The target is a YmaF family protein from Paenibacillaceae.

Target sequence: MYGILAVIRRCQVTACSYDRVVLAKKEGLPIAKKKLRKTQASRVNRVRHRMEGVTSLVDNHRHLFSNVSDIVVRVPSQRSHFHRFRAITTTADGHRHLYFGQTGLSINGTGPFGGGPNHFHRVNVLTQITRGHRHRINGTTTTNRVIRNSRP

Starting binder, a 68-residue minibinder: DDEVFNEFMRFMNRVQRRIERRGGDSRDDTREMLRAARRWFERNKDKFTSEESREFVEEIIETLEELL

Predicted starting complex, target first:
């Protein structure tokens, strides 16, 4: 724990603060000061989804999670798409967990490759092991909000 | 590239199952996961055809370093 001060700072800035602030008003611009040029250069608007919730109960505690997924990964054979994600939970019981994976395919998507304003995805992953245990993250994403990609 | 990323996911799950069988709560399990992920990446990074997928695995490894 002591030797990961930099990890804690990155987590606080990136995982916790960023997700909450950015999710509240996803203009795609909270980092726009540094990424504005790439957002302007993007030829494709790419959808991302928020994931928020509480993990399963393990060892008499839960963690909160909140993150914004990566952009669409198309699955042409299914005429659909999914998203990848990675983040760190909040601190509970003196520790945190990395979680990462991919969502299920689009649900309620009527646009090309399952897009559209009202679609969402299932999330069902285990966190990575920390302190000898893992938690389940099981739920759905929000419906999409268009977040301009700062990296084309 | 989905196949390569799915291979990474399966690999990481195998490592975690091994850690769990050994008692999984030692101070070394995060280091073991990081070493395994780094070795996997070095062996497999040339299989990626997409920079996005390769970068995503790199970001996972960086996030694992943050937990150390």
């Amino acid at each position: 724990m002591y030797g990961i001060l930099a990890v804690i700072r990155r987590c606080q800035v990136t995982a916790c603060s960023y997700d909450r602030v950015v999710l509240a008003k996803k203009e795609g611009l909270p980092i726009a000061k540094k990424k504005l040029r790439k957002t302007q250069a993007s030829r494709v608007n790419r959808v991302r989804h928020r994931m928020e919730g509480v993990t399963s109960l393990v060892d008499n505690h839960r963690h909160l999670f909140s993150n914004v997924s990566d952009i669409v990964v198309r699955v042409p054979s299914q005429r659909s798409h999914f998203h990848r994600f990675r983040a760190i939970t909040t601190t509970a019981d003196g520790h945190r967990h990395l979680y990462f994976g991919q969502t299920g395919l689009s649900i309620n998507g009527t646009g090309p490759f399952g897009g559209g304003p009202n679609h969402f995805h299932r999330v069902n992953v285990l966190t990575q092991i920390t302190r000898g245990h893992r938690h389940r993250i099981n739920g759905t994403t929000t419906t999409n909000r268009v977040i301009r990609n700062s990296r084309p | 590239d989905d196949e390569v990323f799915n291979e990474f996911m399966r690999f990481m799950n195998r490592v975690q199952r091994r850690i769990e069988r050994r008692g999984g709560d030692s101070r070394d399990d995060t280091r073991e996961m990081l070493r395994a992920a780094r070795r996997w990446f070095e062996r497999n990074k040339d299989k990626f055809t997409s920079e996005e997928s390769r970068e995503f695995v790199e970001e996972i490894i960086e996030t694992l370093e943050e937990l150390l």

All structures and binding effects here are model predictions, and experiments might show something different.

## Design 1: D2E and D29K

The binder changes D2E and D29K are together predicted to impair binding. D2, in the N-terminal loop, rests against the target's F82 and forms a salt bridge with its R84, while D29 in helix 2 only grazes target residues I129, R131 and G132. The variant has no reliable binding pose. A lysine near R131 may be repelled, but the changes cannot be judged separately.

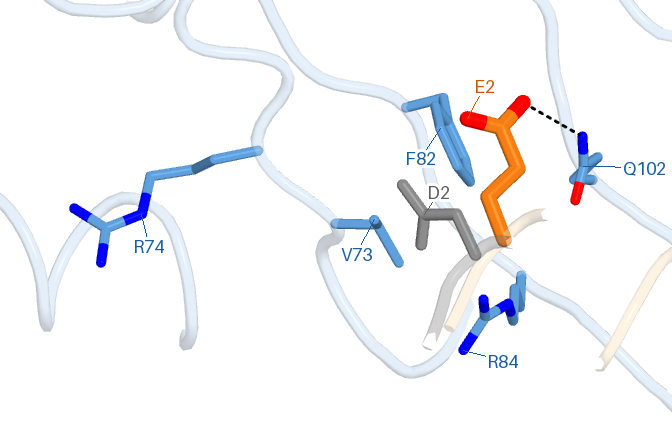
D2E near the target's F82 and R84, with the old side chain in gray, the new one in orange and target residues in blue. In every panel, a dashed line is a polar contact in that particular model; the text goes by what most predictions agree on, which may be fewer bonds.

## Design 2: D29I

On its own, D29I is expected to reduce affinity sharply. Again the binder cannot be placed with confidence, which the faint contacts of D29 do not explain. Possibly its negative charge complements the target's R131, or the β-branched isoleucine suits helix 2 poorly.

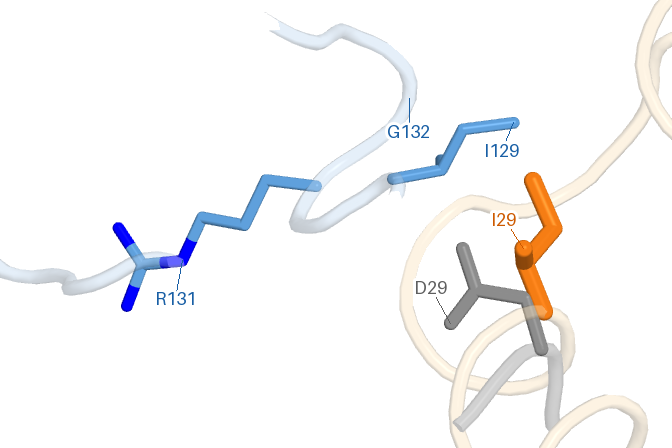
D29I beside the target's I129, R131 and G132.

## Design 3: I60D

With I60D in helix 3, the design is predicted to bind much worse. I60 lies against the target's R86 and F100, whereas the aspartate variant finds no dependable pose. Although an arginine is close, covering the F100 ring probably calls for a nonpolar side chain, and a carboxylate is costly to bury.

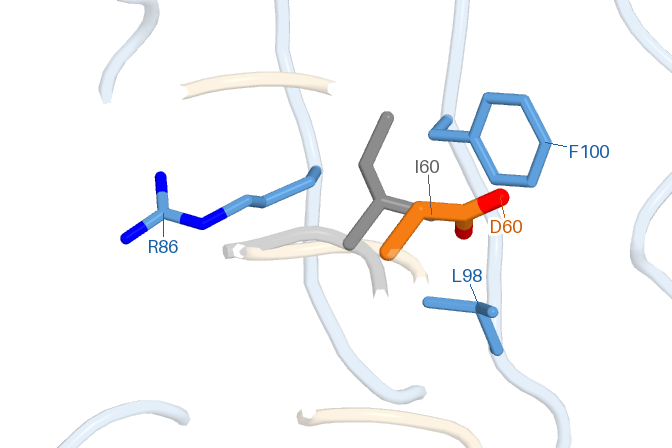
I60D overlaid on the earlier pose, with the target's R86, L98 and F100.

## Design 4: D1N and Q16N

The pair D1N and Q16N comes out ahead in the prediction. The binder's first residue gives up a marginal contact with the target's R84. In helix 1, N16 does what Q16 did, hydrogen bonding to the target's Q128 and the I129 backbone while lying against both residues and R134.

The binder settles differently, however. Its D29 gains a hydrogen bond to the target's R131 backbone, F56 reaches I71, and M9 moves from F100 and G101 to Q102. The shorter amide may favor this seating, though neither change is isolated. This design becomes the parent sequence.

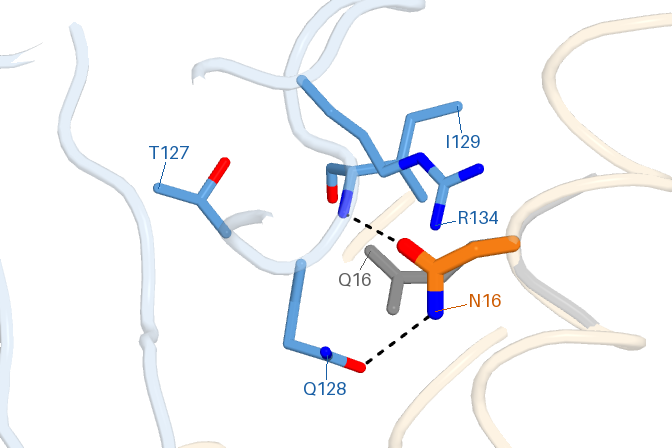
Q16N with the target's Q128, I129 and R134, the old binder overlaid on the new pose.

## Design 5: N6S and S26Q

Combining N6S with S26Q is predicted to impair binding. S6 in helix 1 loses a slight touch on the target's Q102, while Q26 in helix 2 lies against T130 and R131, which the serine hardly reached. The binder moves, its F5 leaving the target's Q102 and its M9 regaining G101. Added contact at one edge may not repay a disturbance elsewhere.

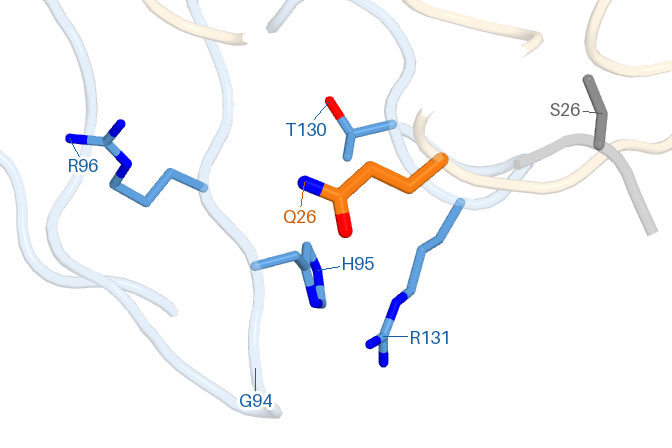
S26Q near the target's T130 and R131, the old binder overlaid on the new pose.

## Design 6: S26D, E52D and T63D

Together, S26D, E52D and T63D are expected to enhance affinity. Neither D26 nor D52 holds a steady target contact in this model. In helix 3, T63 hydrogen bonded to the target's R86 and touched I88 and L98; D63 forms a salt bridge with R86 and retains L98. The binder's M9 also recovers F100 and G101, and its F56 trades I71 for D70.

The new charge pair is a plausible cause, as is a more negative binder facing an arginine-rich surface, but the credit is shared. All three changes pass into the parent sequence.

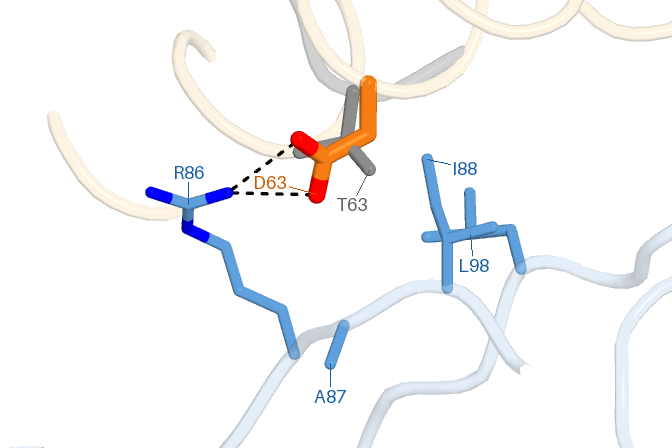
T63D with the target's R86, I88 and L98.

## Design 7: F5L, N16D and L64M

The design carrying F5L, N16D and L64M falls far behind in the prediction. L5 in helix 1 keeps the target's R84 but loses Q102, and M64 in helix 3 touches L98 as the leucine did. D16 retains its hydrogen bonds and adds a salt bridge to the target's R134, yet no longer rests against I129. The smaller side chain at 5 or the charge at 16 could be responsible.

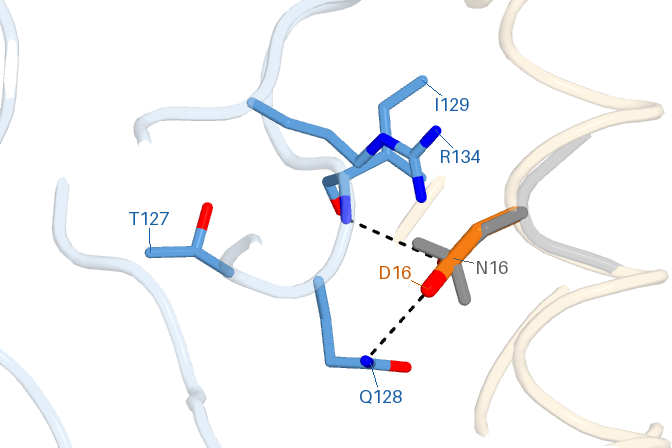
N16D among the target's Q128, I129 and R134, the old binder overlaid on the new pose.

## Design 8: L64Y

The single change L64Y is predicted to improve binding. The tyrosine preserves the leucine's contact with the target's L98 and extends to Q128, lying against it and forming a hydrogen bond. A nonpolar ring with a polar tip seems well matched to this border between hydrophobic and polar surface. The binder's M33 loses Q128 and its M9 loses Q102, evidently at an acceptable cost. Y64 joins the parent sequence.

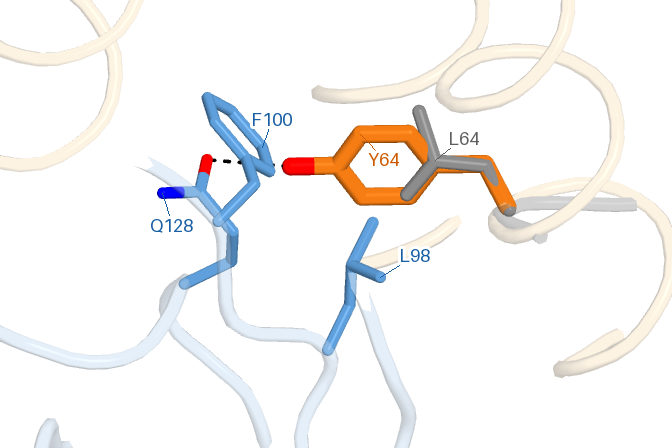
L64Y with the target's L98, F100 and Q128.

## Design 9: F5A and D29M

With F5A and D29M, the binder is predicted to bind worse. A5 still meets the target's R84 but cannot reach Q102. D29 now hydrogen bonds to the target backbone at R131 and G132, and methionine replaces these bonds with nonpolar contact to I129 and G132. The binder's F8 also leaves F100, and its N13 loses a hydrogen bond to R134. Either the missing ring or the missing carboxylate may loosen the fit.

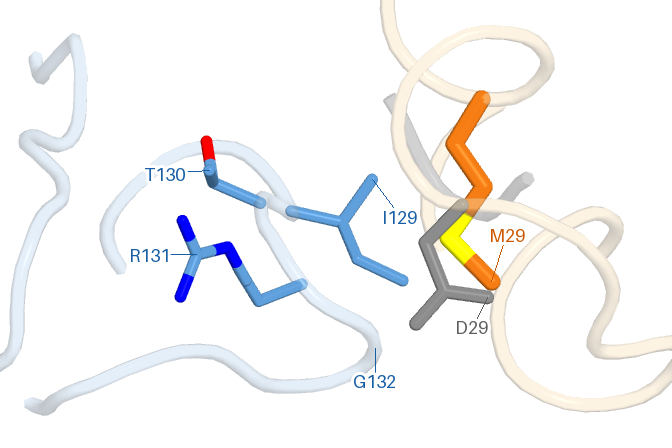
D29M beside the target's I129, R131 and G132.

## Design 10: E20H and E59G

A large drop in affinity is expected from E20H with E59G. H20 in helix 1 stays against the target's I129 but loses the salt bridge to R134. G59 in helix 3 offers R86 only a backbone hydrogen bond in place of a salt bridge. The binder is repositioned, and its N13 and N16 both lose R134. Removing acidic partners from both arginines probably explains much of this, and glycine may also destabilize the helix.

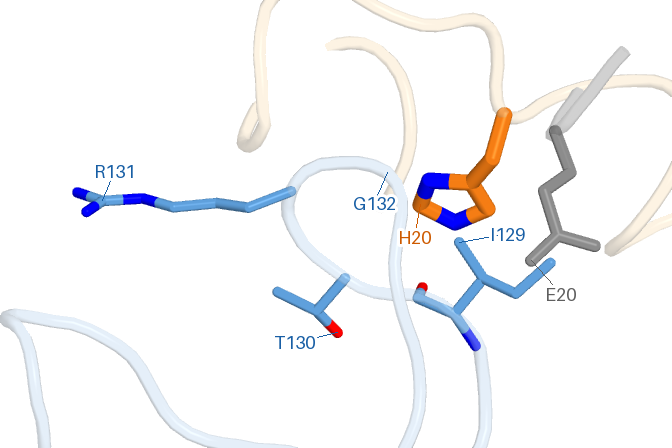
E20H near the target's I129 to G132, the old binder overlaid on the new pose.

## Design 11: F5A, D29M and E59G

The combination of F5A, D29M and E59G comes out behind in the prediction. A5 scarcely reaches the target's R84, M29 lacks the aspartate's bonds to the target backbone, and G59 gives up the R86 salt bridge. A new hydrogen bond from the binder's N6 to R84 does not compensate. The setback is smaller than in design 10, hinting that E20H mattered there.

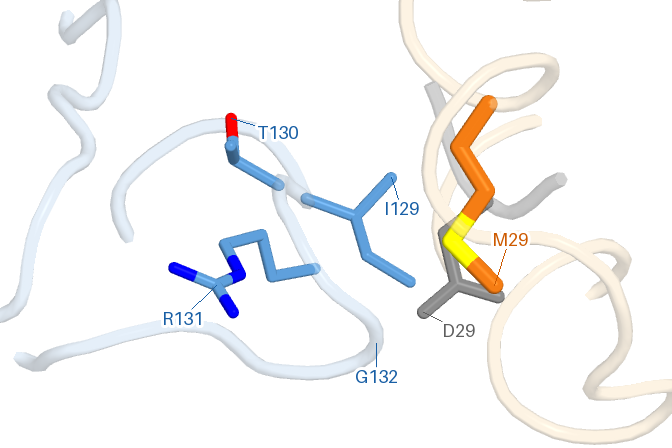
D29M with the target's I129, R131 and G132.

## Design 12: D2E and F8H

D2E paired with F8H is predicted to impair binding. By now position 2 is peripheral, and the glutamate merely brushes the target's F82 and R84. H8 in helix 1 still meets the target's F100, but its smaller, more polar ring may be a poorer partner than phenylalanine. The binder's D26, which rests against R131 in the current parent sequence, also loses that packing.

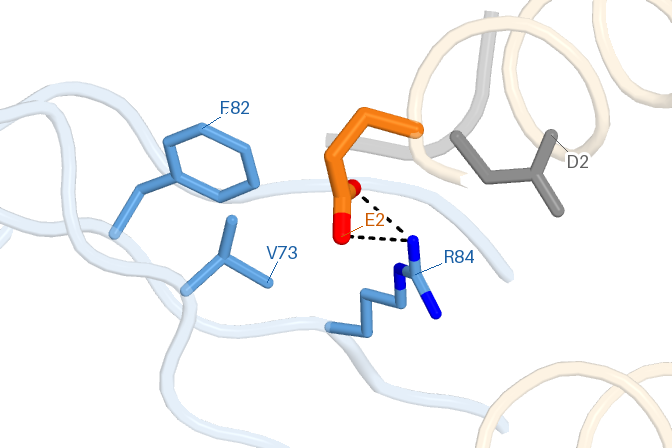
D2E near the target's V73, F82 and R84.

## Design 13: F5Q and T30Y

Introducing F5Q and T30Y is expected to reduce affinity. Q5 hydrogen bonds to the target's R84 but loses Q102. Y30 in helix 2 lies against the target's T130, which threonine only skimmed, and bonds to the R96 backbone. The binder reorients, and in helix 3 its F56, I60 and L67 lose D70, R86 and R96, respectively. The new hydrogen bonds appear to come at the expense of established packing.

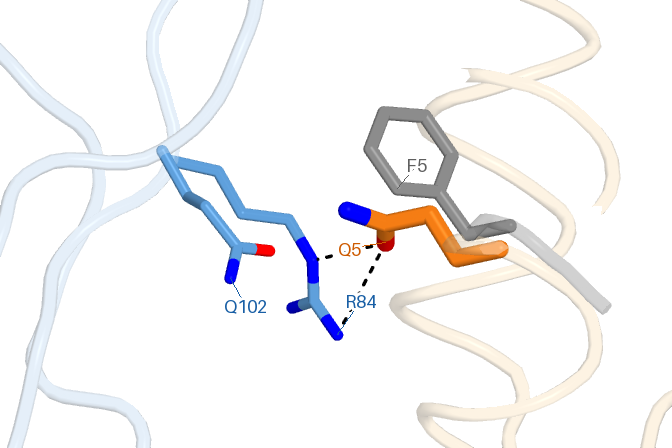
F5Q with the target's R84 and Q102.

## Design 14: E20H, D29M and E59G

With E20H, D29M and E59G, the design is predicted to bind far worse. H20 bonds to the target's I129 backbone but forms no salt bridge with R134, M29 has no lasting target contact, and G59 meets R86 only through its backbone. In the altered pose, the binder's N13 and N16 lose R134 and its I19 loses I129. Design 11, with F5A in place of E20H, suffers less, again suggesting that E20 anchors this region.

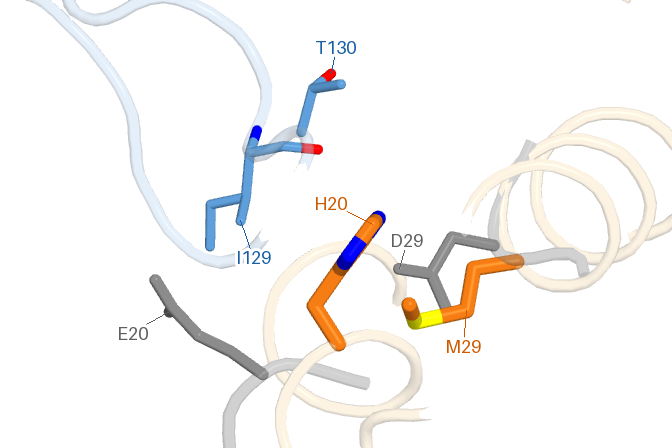
E20H and D29M near the target's I129 and T130, the old binder overlaid on the new pose.

## Design 15: D2Y and N16D

D2Y together with N16D is predicted to impair binding severely. Y2 settles against the target's F82, and D16 keeps the asparagine's contacts while adding a salt bridge to R134, so the contacts do not account for the result. N16D also appears in design 7, though never alone. Perhaps a partly buried charge here costs more in lost hydration than the salt bridge returns.

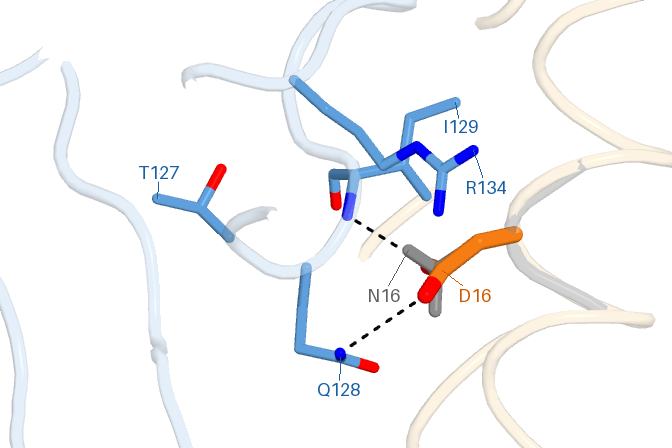
N16D with the target's Q128, I129 and R134, the old binder overlaid on the new pose.

## Design 16: D26S, D29W and M33L

The helix 2 changes D26S, D29W and M33L come out behind in the prediction. In the parent sequence D26 forms a salt bridge with the target's R131, which serine cannot keep. W29, despite its size, only skims the target loop and loses the hydrogen bonds to the R131 and G132 backbone. L33 touches the target's I129 as methionine did, so the lost aspartates are the likelier cause.

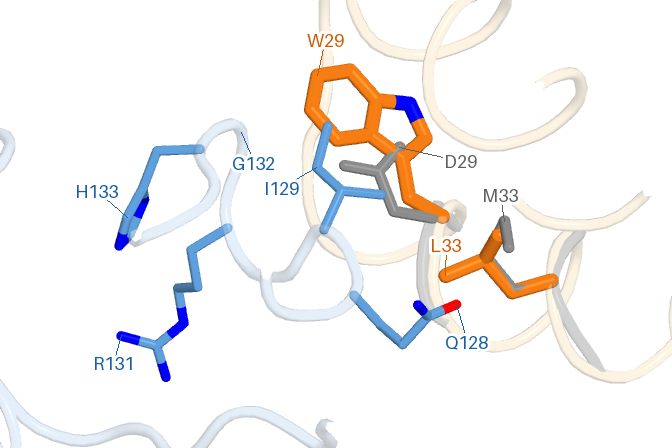
D29W and M33L by the target's I129, R131 and G132, the old binder overlaid on the new pose.

## Design 17: D26E, F56A and E59L

Making D26E, F56A and E59L together is expected to reduce affinity. E26 preserves the salt bridge to the target's R131. F56 in helix 3 spans the target's D70, R84, F85 and R86, whereas alanine leaves only a faint touch on R84. L59 lies against R86 but cannot pair with its charge. The uncovered strand surface and the missing salt bridge probably both contribute.

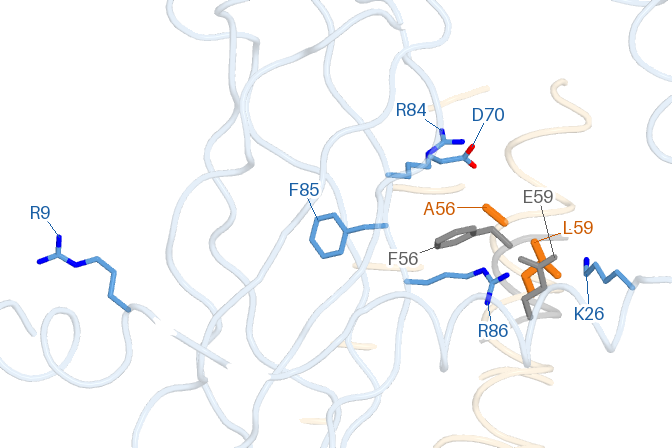
E59L and F56A with the target's D70, R84, F85 and R86.

## Design 18: F8M, F56H and L67G

The design with F8M, F56H and L67G is predicted to bind much worse, and no trustworthy pose emerges. In the parent sequence, F8 meets the target's F100, F56 covers D70 and R84 to R86, and L67 lies against I88, R96 and L98. Altering these hydrophobic supports at once may be too much, though their separate costs are unknown.

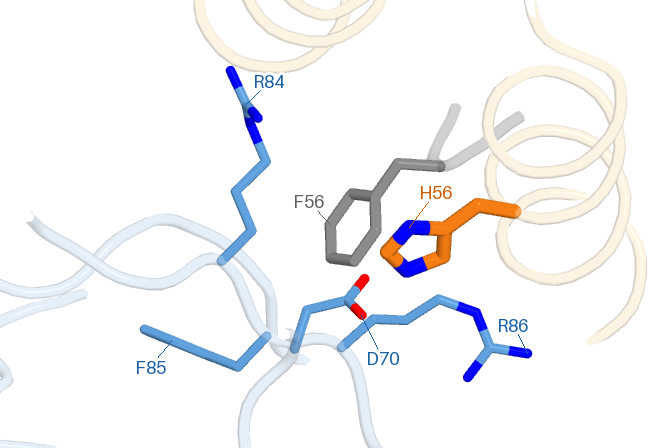
F56H with the target's D70, R84, F85 and R86.

## The resulting binder

The best overall is design 8, which carries D1N, Q16N, S26D, E52D, T63D and L64Y. It is predicted to bind far better than the starting binder, with a confidently modelled interface.

Final sequence: NDEVFNEFMRFMNRVNRRIERRGGDDRDDTREMLRAARRWFERNKDKFTSEDSREFVEEIIEDYEELL

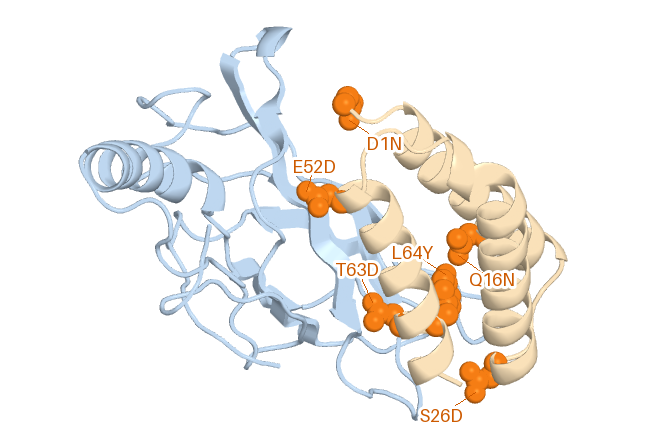
The final complex, with the target in pale blue, the binder in pale orange and side chains that differ from the start as orange spheres.

## What this target wants

The predictions favor hydrophobic cover for the target's strands. Binder residues F8, M9, M12 and I60 surround F100, F5 and F56 lie along R84, and L67 covers I88 and L98. Tyrosine at 64, the only change to bring a predicted gain by itself, links the target's L98 to Q128, while the binder's I19 and M33 meet I129.

Around this core, the models favor acidic side chains facing the target's arginines: E20 for R134, D26 for R131, and E59 and D63 for R86. They also favor aspartate at 29, which bonds to the target's loop backbone, and a neutral amide at 16, asparagine in the best design, for Q128 and the I129 backbone.

The predictions argue most directly against aspartate at 60 and isoleucine at 29. Evidence from combined changes also counts against aspartate at 16, other replacements of D29, removing the glutamates at 20 and 59, and giving up the phenylalanines at 5, 8 and 56. An added hydrogen bond or salt bridge does not by itself signal a predicted gain, especially when existing packing is lost.